A protein surface that mixes flexible loops, small polar side chains and exposed charges is awkward to bind. Water already suits it well, so a binder has to make up for the water it displaces with close packing and well-placed polar partners. That was the problem posed by this site on methylated-DNA--[protein]-cysteine S-methyltransferase, a DNA repair protein from Halothiobacillus.

The target sequence was: MLQQKQNATITYTGVETPIGLVFAAFSRGALYRISSGTETEFLQNISPTAGEVPIRADSILNDYARQILAVFTGDTPAHLPLYLETLTPFQQKVLNMTAKIPRGQVRSYGWIAQAIGSPNAHRAVGTALAQNPLPFVIPCHRVVRADGQLGSYSGGGTAVKARLLTLEEVPVAQAAGKFIVPKPFEPIYQP

The starting design, a 91-residue minibinder with two helices and a tail, was: GIEDITEDEYDELFAKFKKFKKAFYLDIYDFLVLARDIEKLLPGDKEILKEVKKAEKESAKAALAFWKLDDKFNLFLDEFLILNPNDPEDQ

Every structure here was computed, and every verdict on binding came from a prediction, with nothing measured. Each variant was made from the best design so far, called the reference, and compared with it. Mutations always refer to the binder.

The first variant, A63K, was predicted to be harmful. It replaced a small alanine in the second helix with a long, positively charged lysine. Neither the starting design nor the variant could be placed reliably on the target, so there were no contacts to explain the result.

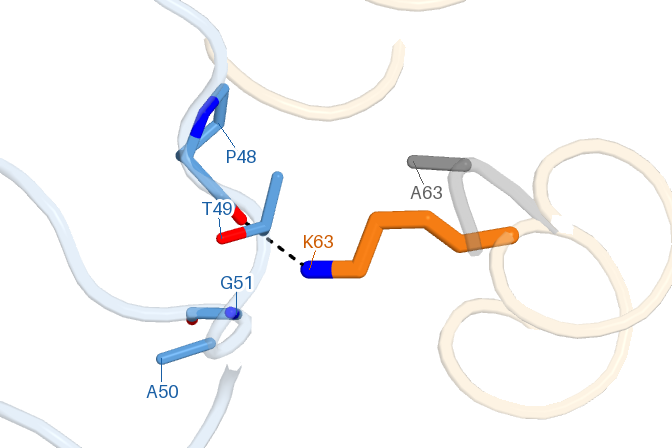
A63K is shown near target P48, T49, A50 and G51, with the old side chain in gray, the new one in orange and the target's residues in blue. Only one of the repeated predictions is pictured each time, with dashes for its possible hydrogen bonds; the text counts only contacts that most of the models share.

D11E/L77T also came out as harmful in the prediction. It lengthened an acidic side chain in the first helix and put threonine, which suits helices less well than leucine, into the second. The binding pose remained uncertain, and the two effects could not be separated.

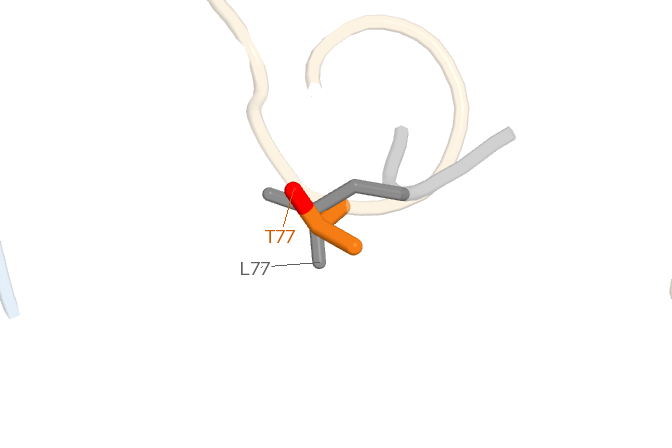
L77T is shown with the old binder laid onto the new pose and no target residue close enough to draw.

P85D was predicted to be harmless, ranking about level with the reference. Trading a rigid proline in the tail for aspartate added backbone freedom and a negative charge, but produced no well-defined complex. The starting design stayed as the reference.

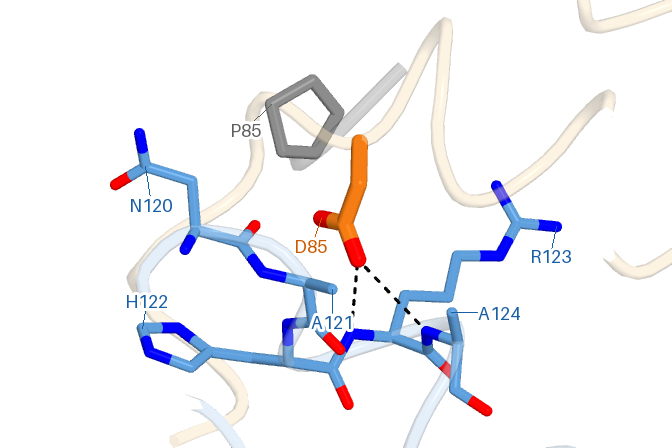
P85D is shown beside target residues N120 through A124.

The prediction for Y29S/N74S was a harmful one. Each helix received a serine, which in the first replaced a large aromatic ring. Lost packing surface or weaker helices were possible causes, though there was no dependable pose in which to check either.

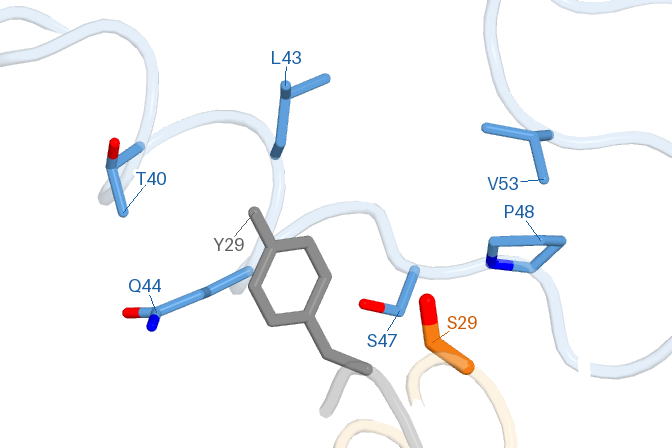
Y29S is shown with nearby target residues including L43, Q44, S47 and V53.

Y29T/I82M was likewise predicted to be harmful. Position 29 again lost its ring to a small polar side chain, while a branched isoleucine late in the second helix became a flexible methionine. The binder's placement was still unresolved, and either mutation could have been responsible.

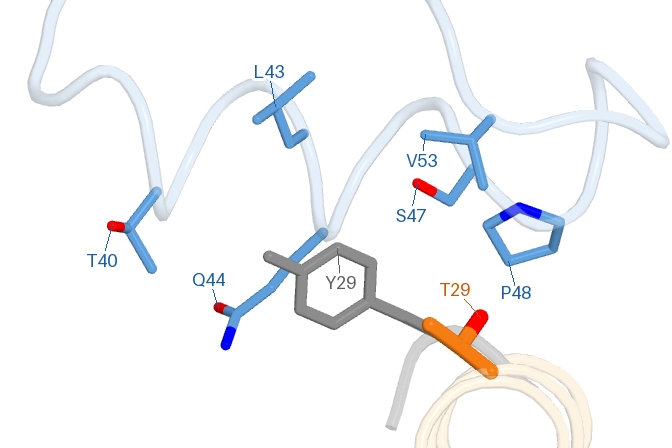
Y29T is shown near target residues including L43, Q44, P48 and V53.

E7D/Y29F was computed to be harmless, with no gain to carry forward. Both mutations were conservative changes in the first helix, one shortening an acid and the other removing only a hydroxyl. Set beside the serine and threonine variants, this hinted that the ring mattered at position 29, although each had a second mutation and none had a trustworthy pose.

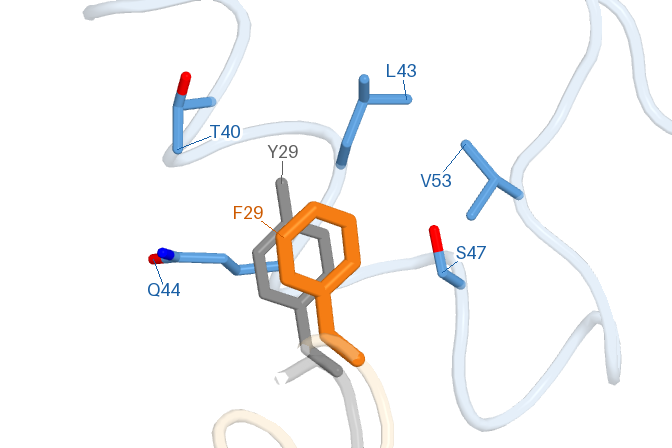
Y29F is shown with target T40, L43, Q44, S47 and V53.

With D78S/D90Y, the predicted effect was harmful. The binder gave up an aspartate in the second helix for serine and another in the tail for tyrosine. No clear interface emerged to show what either change had done.

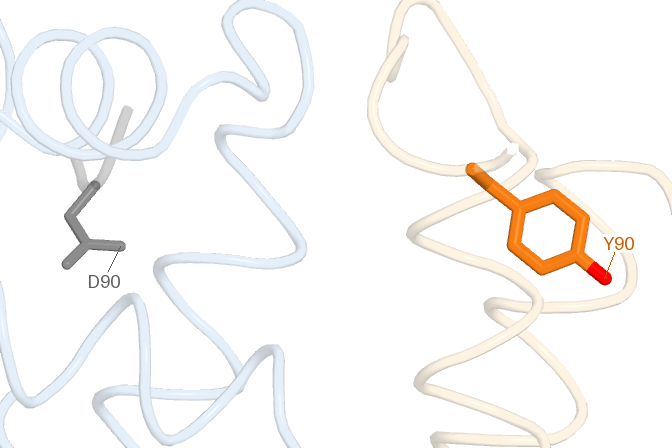
D90Y is shown with the old binder overlaid on the new pose and no target residue within drawing range.

L81K/E89M was predicted to do harm as well. It put a positive charge in place of a hydrophobic side chain near the end of the second helix and removed a negative charge from the tail. The complex was too uncertain to support an explanation.

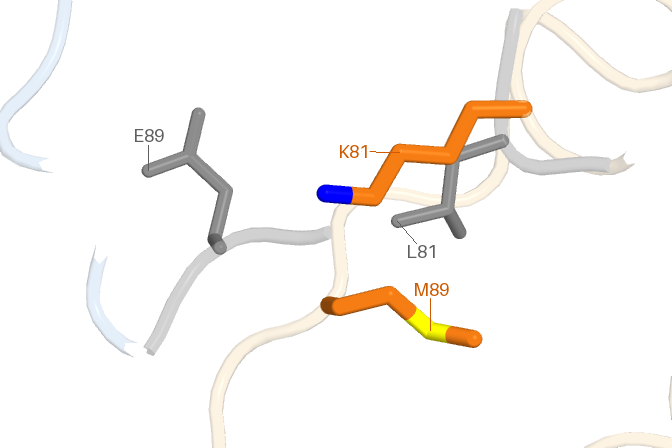
L81K/E89M is shown with the old binder laid onto the new pose and no target residue near enough to appear.

E7D/V33A, both in the first helix, was predicted to be harmful, again without a settled pose. Because E7D had been tolerated alongside Y29F, the loss of hydrophobic bulk at position 33 was the likelier cause, but V33A was not tested alone.

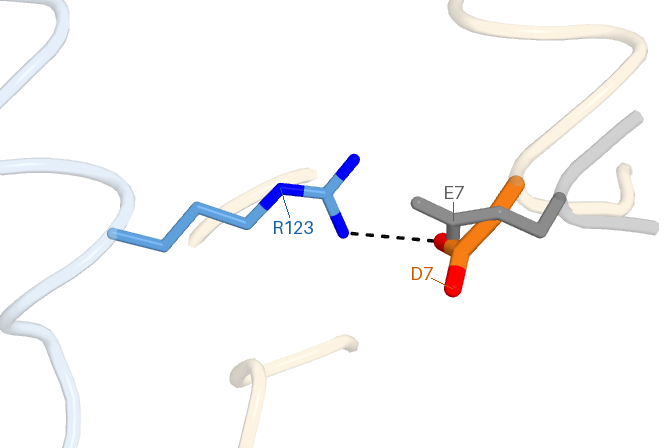
E7D is shown with target R123.

D71P/L81F was computed to be harmful too. Proline lacks the backbone hydrogen that a helix needs for its regular hydrogen bonds, so it may have distorted the second helix. The bulkier side chain at position 81 could also have contributed, and no reliable contacts were available to decide.

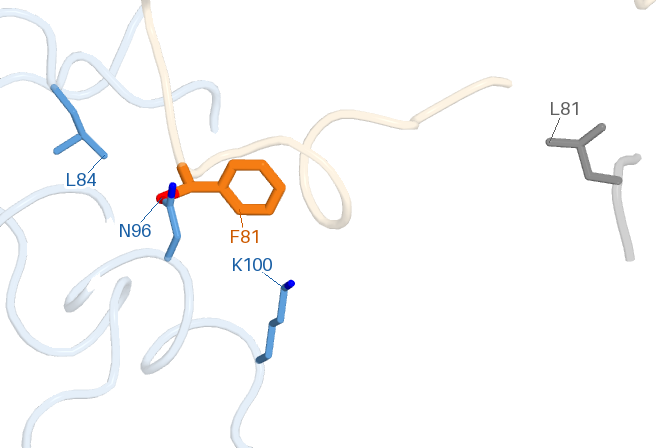
L81F is shown near target L84, N96 and K100, with the old binder laid onto the new pose.

A60Y/W67E was predicted to be helpful and became the new reference. With these changes in the second helix, the binder took up a defined position on the target. Its Y60 lay against target loop residues P48, G51 and E52 and hydrogen-bonded to the backbone of target V53, while its E67 only grazed target T49 and T86.

Tyrosine can suit such a loop, since the ring covers proline and glycine while the hydroxyl reaches exposed backbone. Removing the bulky tryptophan might equally have let the helix settle, so the credit belonged to the pair.

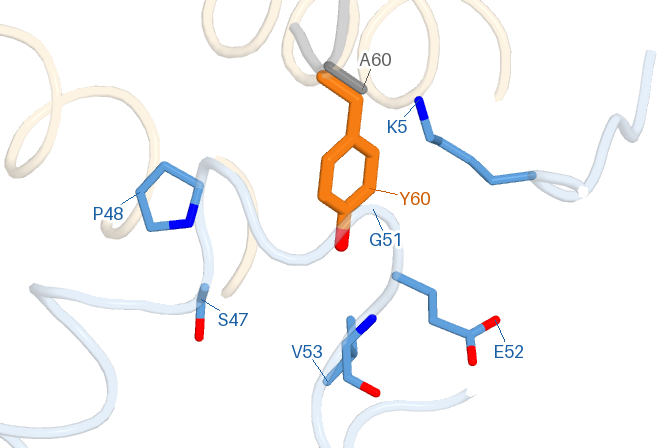
A60Y is shown with target residues including P48, G51, E52 and V53.

D90Y, now made alone, was predicted to be very helpful and was carried forward. The aspartate had made no lasting contact, whereas the tyrosine nestled against Y109, H122, R123 and G126 on the target's helices. Nearby, the backbone of binder P88 gained a hydrogen bond to target R145, and binder E89 gained one to target S152. Farther away, binder Y29 picked up target V53 and binder Y25 lost target T49.

The ring probably anchored the tail, using the room left by a glycine and the broad faces of the surrounding side chains. The same mutation had been part of a losing variant with D78S, so its value apparently depended on its partner mutation or on the binder already having a defined pose.

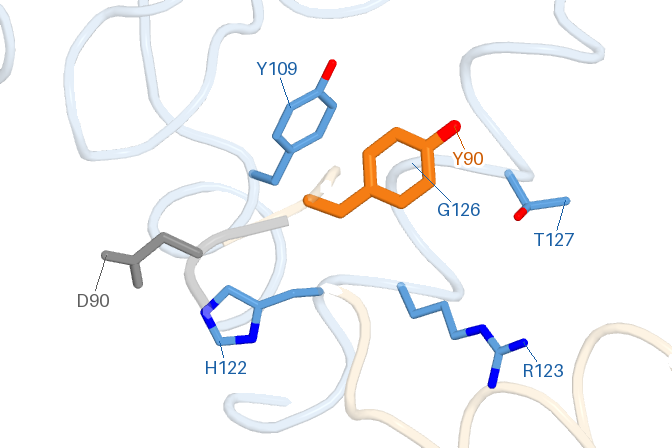
D90Y is shown with target Y109, H122, R123, G126 and T127, with the old binder laid onto the new pose.

E56K/Y60A was helpful in the prediction and replaced the reference. In the second helix, E56 had lacked a steady partner, but K56 lay along target E52 and formed a salt bridge with it. Position 60 went back to alanine, exchanging the tyrosine's packing against target T49, A50 and G51 for a light touch on that loop.

The first helix adjusted too. Binder Y25 met target S47 and binder R36 met target V53, while binder L32 and Y29 lost those respective contacts, and binder E39 came close to the like charge of target E52. Offering that glutamate a positive partner was a plausible source of the gain, though the mutations were not separated. The result did show that the modelled pose could hold without Y60.

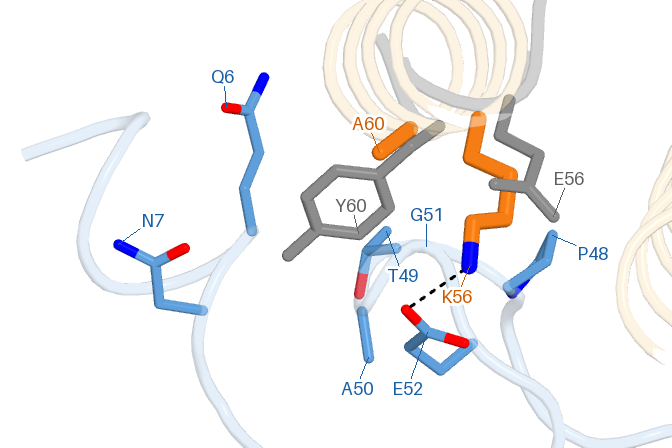
E56K/Y60A is shown with target Q6, N7 and the loop from P48 to E52.

Next, D71Y was predicted to be helpful, and it joined the reference. The aspartate in the second helix had only brushed target T86, but the tyrosine stretched across T86, L87 and T88. Binder D78 lost its packing against target T88. The larger ring seemed to more than repay that loss by covering a piece of loop that a short, strongly hydrated acid could hardly reach.

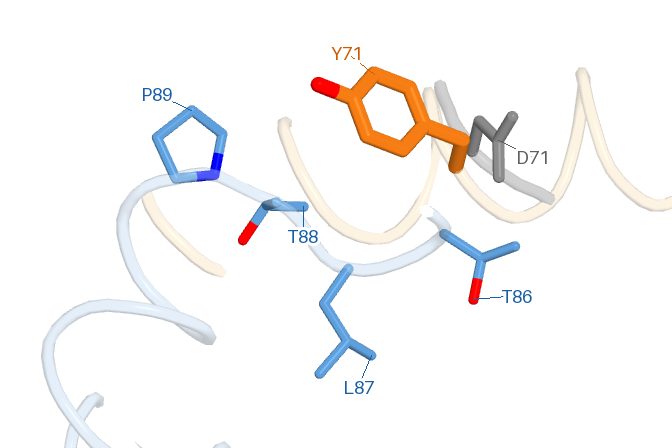
D71Y is shown beside target T86, L87, T88 and P89.

L26K was computed to be harmless and left the reference unchanged. In the first helix, leucine and lysine both rested against target Q44. The hydrocarbon stem of lysine could presumably stand in for leucine while its charge stayed in water.

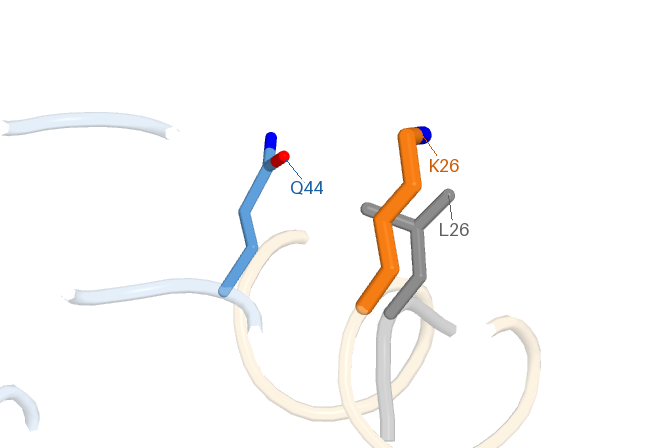
L26K is shown with target Q44.

F80E was predicted to be very harmful. The phenylalanine, late in the second helix, had made only glancing contact with target R123, and the glutamate had no consistent target partner. The backbone of binder N84 lost its hydrogen bond to that arginine. Binder D11 gained a salt bridge to it, and binder Y90 gained packing and a backbone hydrogen bond with target H122, but these did not compensate.

So small a direct contact hardly explained so large a drop. The ring may have supported the binder's own structure where the helix leads into the tail, a job for which a charged side chain is poorly suited.

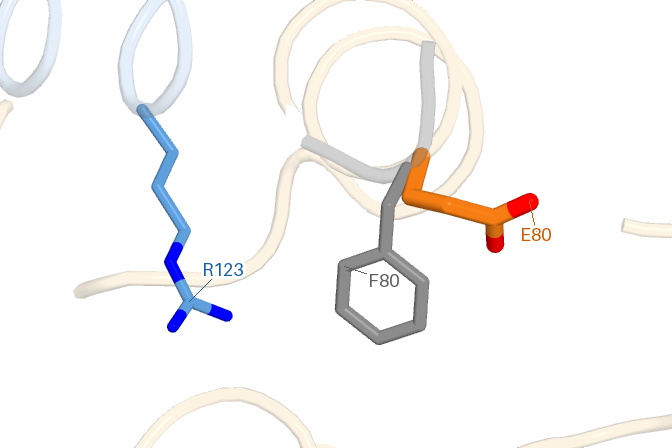
F80E is shown with target R123.

For L26M/L64M the predicted effect was harmless, and neither mutation was kept. M26 lay against target Q44 just as leucine and lysine had. In the second helix, L64 had skimmed target K5 and T49, while M64 fitted more closely against target Q6 and T49. That closer fit brought no evident benefit, perhaps because holding a flexible side chain still carries its own cost.

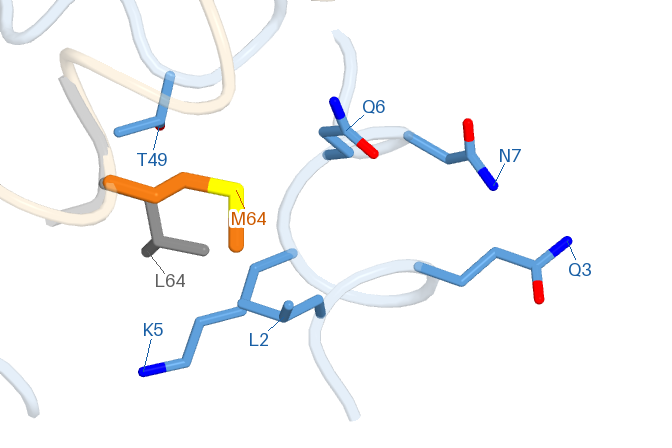
L64M is shown near target residues including K5, Q6 and T49.

E7A/P85A was predicted to be harmful. Binder E7 had formed a salt bridge with target R123, which alanine could not replace. In the tail, A85 lightly touched target N120 and R123 as proline had, and also grazed H122. Binder Y90 gained packing against that histidine, but the backbone of binder N84 again lost its hydrogen bond to target R123. Weaker engagement of the arginine was a reasonable reading, whether through the missing acid, a looser tail or both.

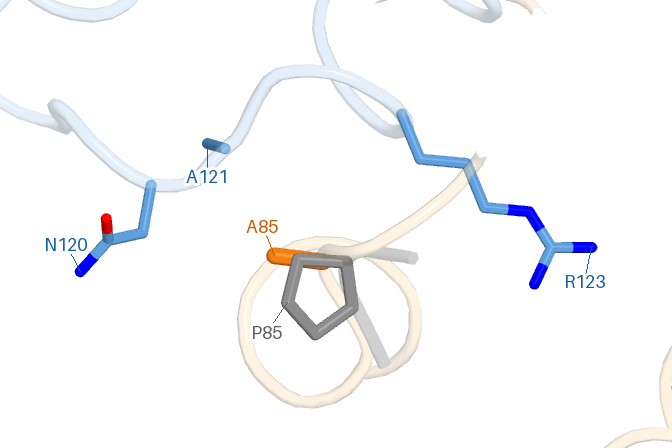
P85A is shown with target N120, A121 and R123.

The best design overall was therefore the reference established by D71Y. It differed from the start by E56K/W67E/D71Y/D90Y, ranked far above it and had a confidently predicted interface.

Its sequence was: GIEDITEDEYDELFAKFKKFKKAFYLDIYDFLVLARDIEKLLPGDKEILKEVKKAKKESAKAALAFEKLDYKFNLFLDEFLILNPNDPEYQ

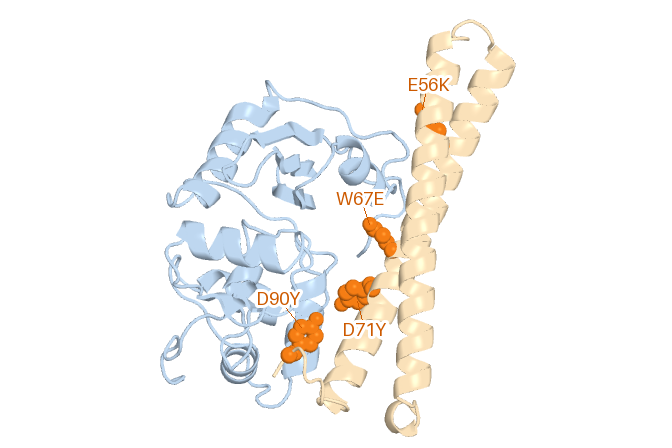
The whole final complex is shown with the target in pale blue, the binder in pale orange and the side chains that differ from the start as orange spheres.

For this target, the predictions most clearly favored tyrosine over aspartate at two binder positions: 90, against target Y109, R123 and G126, and 71, across target T86 to T88. Along the target loop from P48 to E52, they favored a binder with lysine at 56 to meet the glutamate, small alanines at 60 and 63, and glutamate in place of tryptophan at 67, although most of that evidence came from paired mutations.

Target R123 was a focus of the modelled interface, taking salt bridges from binder E7 and D87, a backbone hydrogen bond from binder N84 and hydrophobic packing from binder L81. Binder Y25 and Y29 covered the target from L43 to P48, with a ring apparently preferred at 29, while binder D78 hydrogen-bonded to target T88 and joined binder I82 against target F90. Position 26 accepted leucine, lysine or methionine. The predictions argued most strongly against replacing binder F80 with an acid and, less directly, against removing the acid at 7, shrinking 29 or 33, placing lysine at 63 or 81, or interrupting the second helix with proline.